A nanobody against a phosphohydrolase from a Candidatus Bathyarchaeota archaeon

Starting nanobody (VHH, 117 residues): QVQLVESGGGLVQAGGSLRLSCAASGIVDSILTTAWYRQDPGKQRALVARIFKSGLLLYDDSVKGRFTISRDNAKNTVHLQMNSLKPEDTAVYYCNAYLQDTTDNYWGQGTQVTVSS

Target phosphohydrolase, possibly a single domain of it: MSDADKLDAMGAVGIYRAAQYSVEHERPPKEFINHFHEKLLKLKDILYTVEAKKLAEKRHKFMLNYLDQIGKELKGLS

The starting design lies against a helical face of the target. Binder L32 and T33 (CDR1), R50 and F52 (CDR2) and Y98 (CDR3) gather around target L64. Binder K53 and S54 hydrogen-bond to target D68, while binder L56 and L58 reach toward target I33 and H37, respectively. The CDR3 backbone hydrogen-bonds to target K61.

All structures and binding effects here come from computation, and none is an experimental measurement. Residues are numbered sequentially along each chain, not by an antibody scheme. Mutations are always in the binder, and each mutant is built on and compared with the baseline, the best design so far.

Mutant 1. Q100S leaves predicted affinity about the same. This CDR3 residue hydrogen-bonds to target K61 through its backbone, which serine does just as glutamine did, so the side chain appears to matter little here. The baseline keeps Q100.

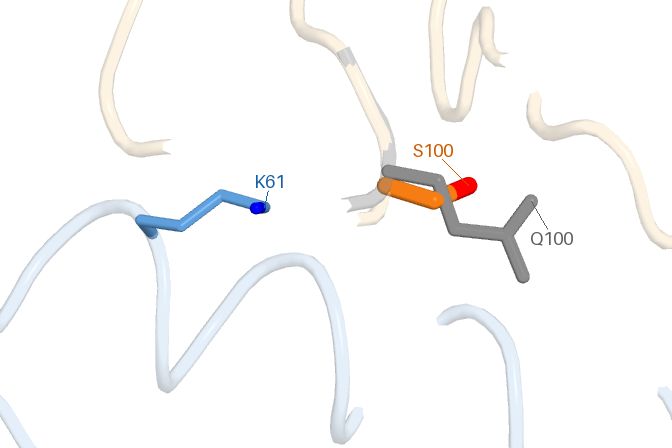
Q100S beside target K61, with the old side chain gray, the new one orange and target residues blue. The close-ups each come from a single predicted structure, whose polar contacts are dashed; the description keeps to bonds found in a majority of the models.

Mutant 2. With L58R+Y59F+L99K, computed binding goes down sharply, and the complex has no reliable placement. Binder L58 had rested against target H37, while Y59 and L99 made backbone hydrogen bonds to target H37 and K61. A charged arginine may suit the largely nonpolar surroundings of position 58 poorly, but the three effects cannot be separated.

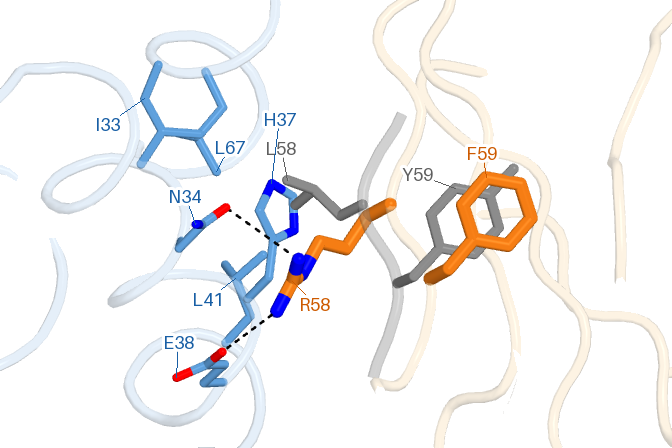
L58R and Y59F with target I33, N34, H37, E38, L41 and L67.

Mutant 3. L58M increases predicted affinity. Leucine at this CDR2 position lay against target H37, whereas methionine reaches target I33, L41 and L67. Its longer, flexible side chain probably fits this hydrophobic patch better, enough to outweigh the loss of a backbone hydrogen bond from binder D60 to target H37. L58M enters the baseline.

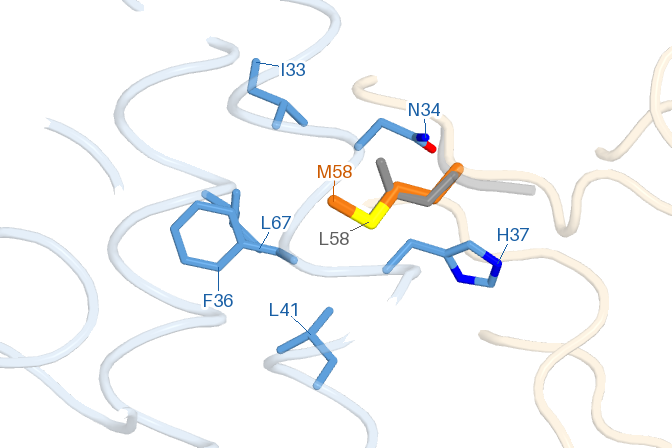
L58M among target I33, N34, F36, H37, L41 and L67.

Mutant 4. For T34M+G55Q+T102S, computed binding goes up, though the contacts do not say why. Binder position 34 has no consistent target contact, 55 still only grazes target K75, and 102 keeps its backbone bond to target K61. Binder M58 shifts from target I33 to H37, as binder L47 and D60 lose contacts with that histidine. All three mutations are carried forward, with none individually credited.

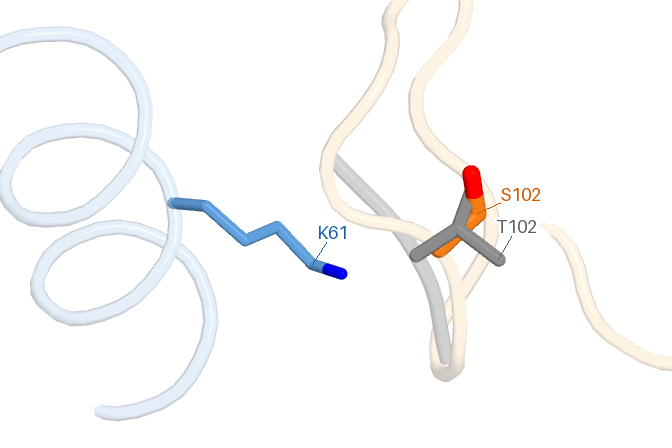
T102S next to target K61.

Mutant 5. Predicted affinity decreases with Q55D+S102T+N105H. Binder N105 in CDR3 had hydrogen-bonded to target E57, but histidine only brushes target E57 and K44. Positions 55 and 102 keep their contacts. Elsewhere the binder regains contacts around target H37 and I33, while its L32, T33 and Q44 lose those with target K61, L64 and D45, respectively. The lost hydrogen bonds and CDR1 packing may both contribute.

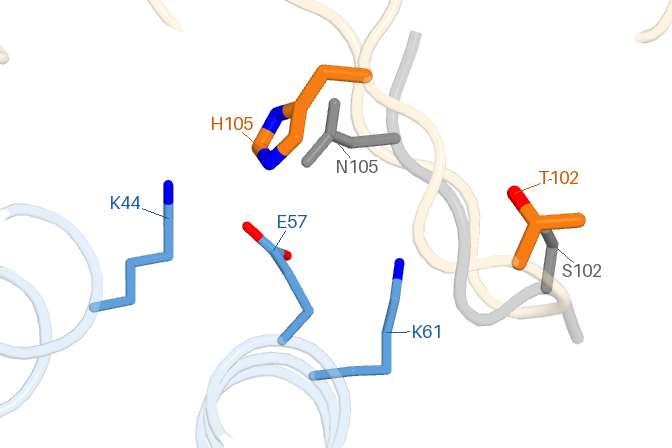
N105H and S102T with target K44, E57 and K61.

Mutant 6. N105K sends computed binding down. Lysine replaces the asparagine's hydrogen bond to target E57 with a salt bridge, but also brings its positive charge close to target K44. Repulsion may cancel the benefit, suggesting that a small neutral side chain suits this spot between opposite charges.

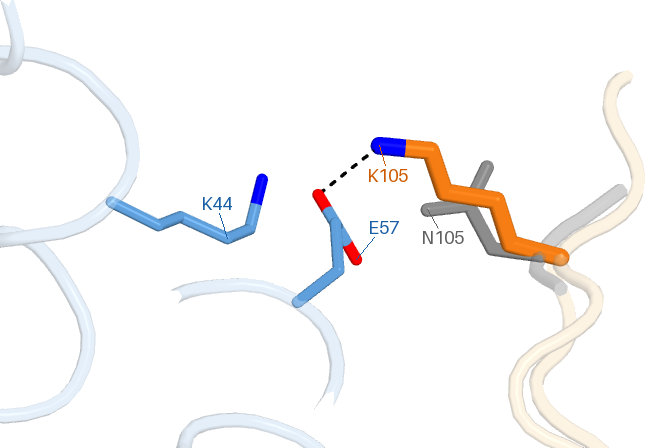
N105K with target K44 and E57.

Mutant 7. Y59L causes a large decrease in predicted affinity and leaves the binder without a dependable pose. Binder Y59 bonds to target H37 through its backbone, which leucine could also do, so the contacts do not explain the result. The tyrosine may instead help hold CDR2 in shape.

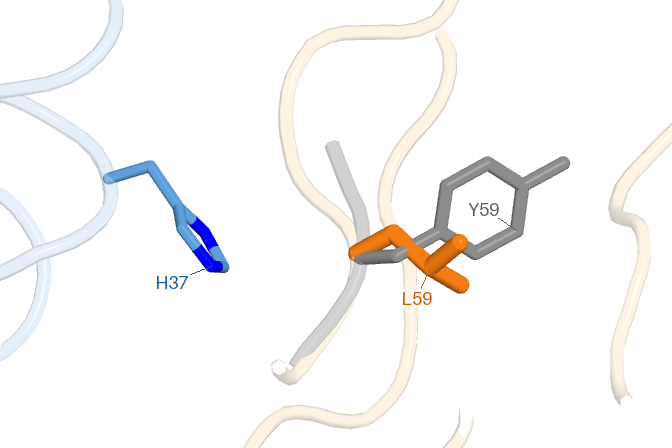
Y59L laid onto the baseline pose, near target H37.

Mutant 8. On making S54T, computed binding goes down steeply, and no convincing complex forms in the model. Binder S54 had hydrogen-bonded to the side chain and backbone of target D68 and to target K75, while nestling against D68 and K72. Threonine keeps the hydroxyl, so its extra methyl group probably crowds the site or distorts the CDR2 turn.

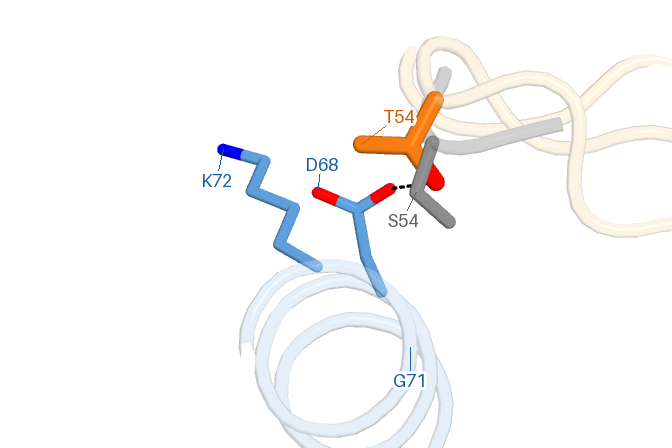
S54T with target D68, G71 and K72.

Mutant 9. V28T gives an increase in predicted affinity. Neither valine nor threonine at this CDR1 position makes lasting contact with the target, but binder Q100 gains a hydrogen bond to target N65. The effect is presumably indirect, perhaps a small adjustment of the loops. V28T joins the baseline.

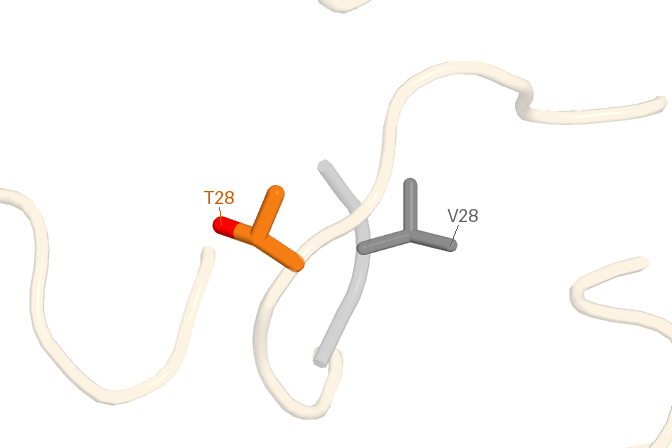
V28T with the previous binder laid onto the new pose, and no target residue near enough to draw.

Mutant 10. F52W decreases predicted affinity by a wide margin. Tryptophan keeps the phenylalanine's packing against target L64, L67 and D68, and adds contact with target L41 and a hydrogen bond to the L64 backbone. However, binder M58 loses target L41, and binder K53 loses its backbone bond to target D68. The larger ring seems to gain its contacts by displacing its neighbors.

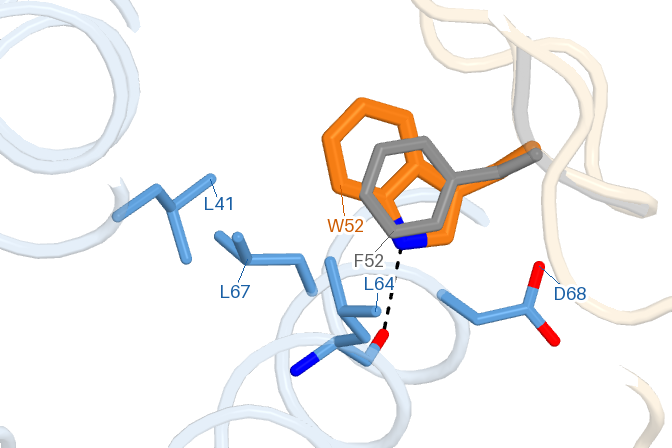
F52W against target L41, L64, L67 and D68.

Mutant 11. Under F52N+Y59H+T103R, computed binding goes far down, with no trustworthy pose to inspect. Asparagine removes the binder ring that covered target L64 and L67, and the sensitive binder Y59 is replaced again. Either could be enough. Binder T103 had only skimmed target E57 and K61, and the arginine's share is unknown.

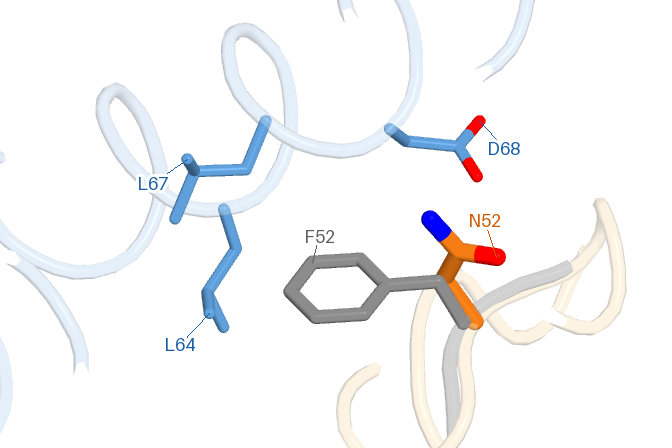
F52N laid onto the baseline pose, with target L64, L67 and D68.

Mutant 12. R50F+K53Y+M58L brings a large decrease in predicted affinity, and the binder's placement becomes uncertain. In the baseline, binder R50 lightly touches target L41, H60 and L64, and binder K53 bonds to target D68 through its backbone. Two new aromatic rings may disturb CDR2, while M58L undoes an earlier gain at the hydrophobic patch.

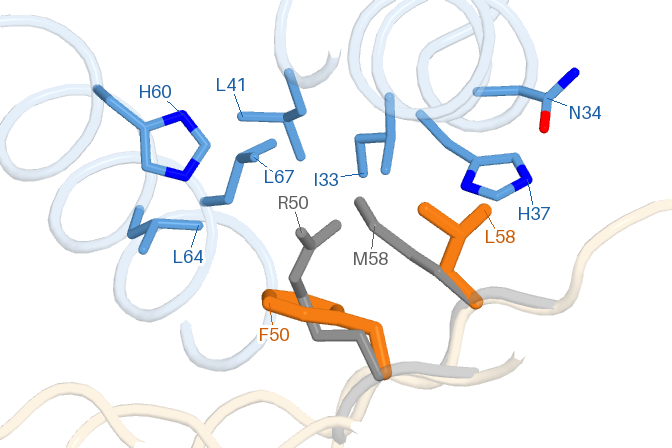
M58L and R50F laid onto the baseline pose, with target I33, N34, H37, L41, H60, L64 and L67.

Mutant 13. After L56I, computed binding goes down heavily. Leucine in CDR2 had packed against target I33 and L67, whereas isoleucine lies against target G71 instead. The two are equal in size and similarly hydrophobic, so shape is the likely cause: isoleucine branches nearer the backbone and apparently cannot fill the same space.

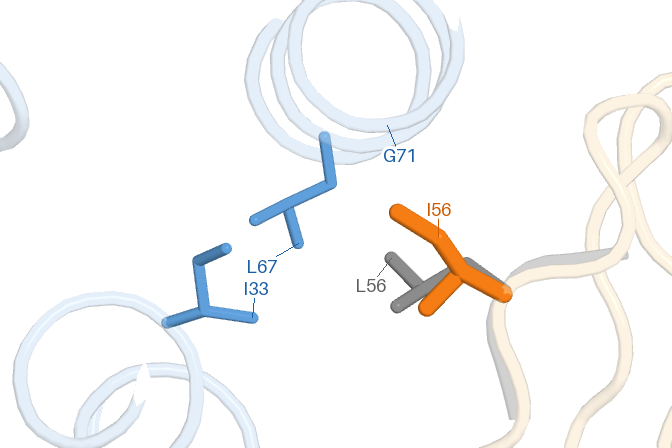
L56I with target I33, L67 and G71.

Mutant 14. Q55D+M58L+N105Q decreases predicted affinity greatly. Binder D55 forms a salt bridge with target K75, but L58 only grazes the patch that methionine filled, and position 105 remains in faint contact with target E57. Binder T33 loses target L64 and binder Y59 loses its bond to target H37, although binder L47, R50 and S54 gain packing. The salt bridge seemingly cannot offset these losses. The loosening at 58 agrees with mutant 3 but may not explain the whole drop.

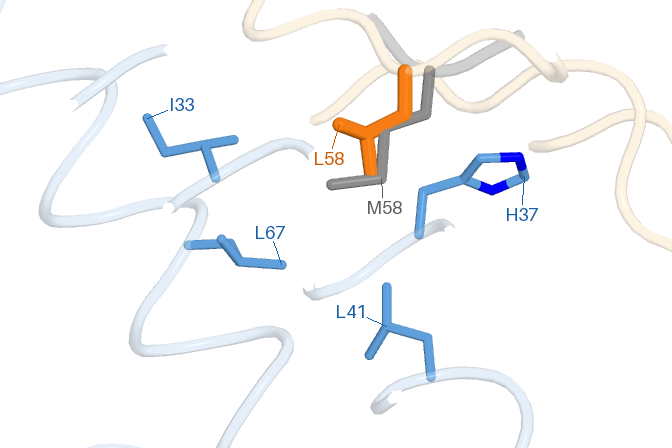
M58L with target I33, H37, L41 and L67.

Mutant 15. Computed binding for F52N+Q55G+L99F goes down a long way, and no pose can be assigned with confidence. Binder Q55 had little contact with target K75, and binder L99 held target K61 by its backbone. As in mutant 11, losing the ring over target L64 and L67 is a plausible cause, although F52N is never tested alone.

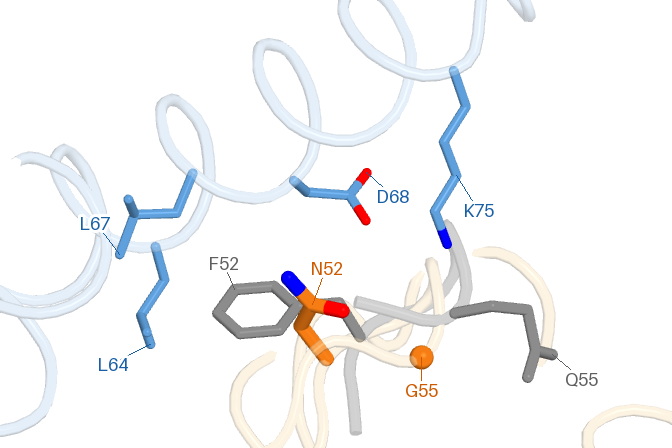
F52N and Q55G with target L64, L67, D68 and K75.

Mutant 16. With Y98H, predicted affinity decreases. Tyrosine in CDR3 had packed against target H60 and L64 and hydrogen-bonded to target E57. Histidine retains only the L64 contact, probably because it is too short to span the same stretch of helix.

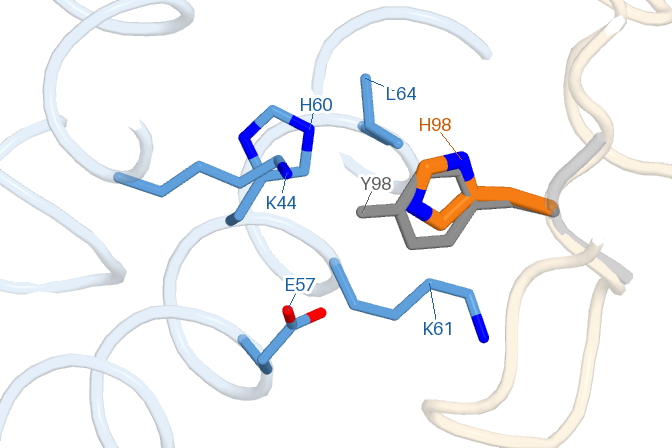
Y98H with target K44, E57, H60, K61 and L64.

Mutant 17. L32W+S54N+Y59R takes computed binding down drastically, leaving no credible pose. Binder L32 had fitted among target K61, L64, N65 and D68, where tryptophan may be too bulky. Positions 54 and 59 have each already proved sensitive to a single change, so little can be concluded about L32W itself.

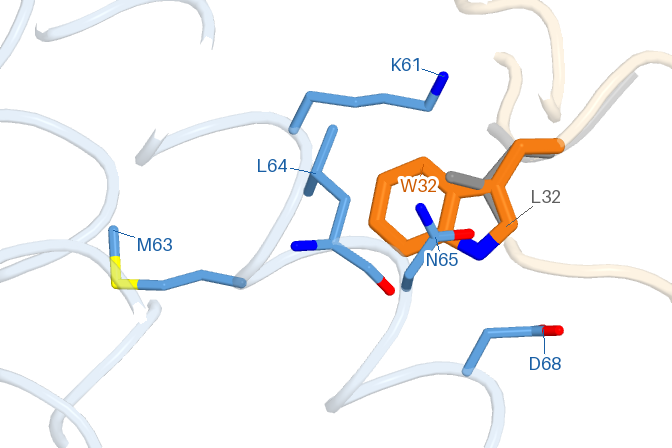
L32W laid onto the baseline pose, with target K61, M63, L64, N65 and D68.

Mutant 18. For M58Q+Y59N+T103K, the decrease in predicted affinity is large, and the model finds no well-defined complex. Glutamine puts a polar amide where binder M58 packed against target H37, L41 and L67, and lysine adds positive charge at a position bordering target E57 and K61. Both may be unfavorable, but replacing binder Y59 could account for the result alone.

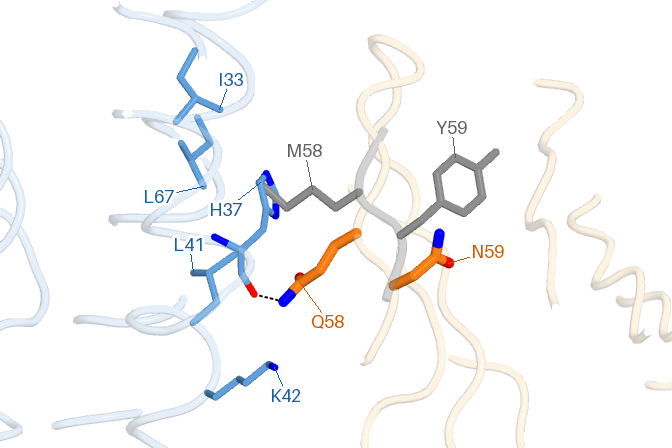
M58Q and Y59N with target I33, H37, L41, K42 and L67.

The best design overall is mutant 9, which carries V28T+T34M+G55Q+L58M+T102S. Its predicted affinity is far above that of the starting design, and its modelled interface is moderately confident.

Final sequence: QVQLVESGGGLVQAGGSLRLSCAASGITDSILTMAWYRQDPGKQRALVARIFKSQLLMYDDSVKGRFTISRDNAKNTVHLQMNSLKPEDTAVYYCNAYLQDSTDNYWGQGTQVTVSS

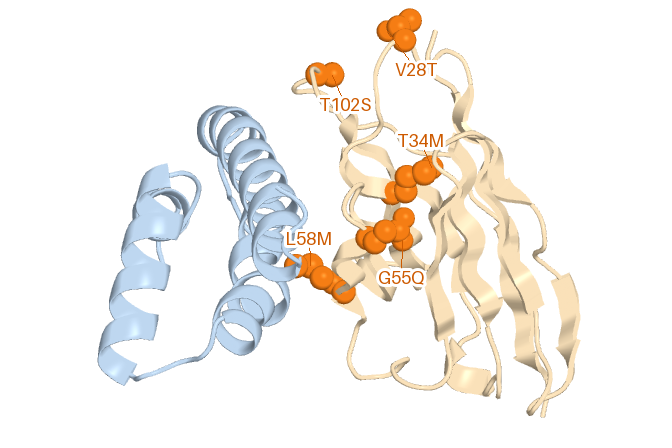
The final complex, with the target pale blue, the binder pale orange and the side chains that differ from the start as orange spheres.

The predictions favor a binder that covers the target's hydrophobic patch of I33, L41, L64 and L67 with closely fitted side chains. On the binder, that means phenylalanine at 52, leucine at 56 and flexible methionine at 58, with L32 and T33 also resting on target L64. Around this patch they favor a small serine at 54 bonding to target D68, tyrosine at 98 reaching target E57, and a CDR3 backbone placed to bond to target K61. They also favor keeping binder Y59, since every mutant that replaces it loses its pose, and the polar T28, whose benefit appears indirect.

The changes to avoid, by these predictions, are a larger ring at binder position 52, branching close to the backbone at 54 or 56, a shorter ring at 98, and a positive charge at 105 beside target K44. Neither mutant that gains a salt bridge improves computed binding, so charge pairing at the rim appears less valuable on this target than preserving the fit of CDR2.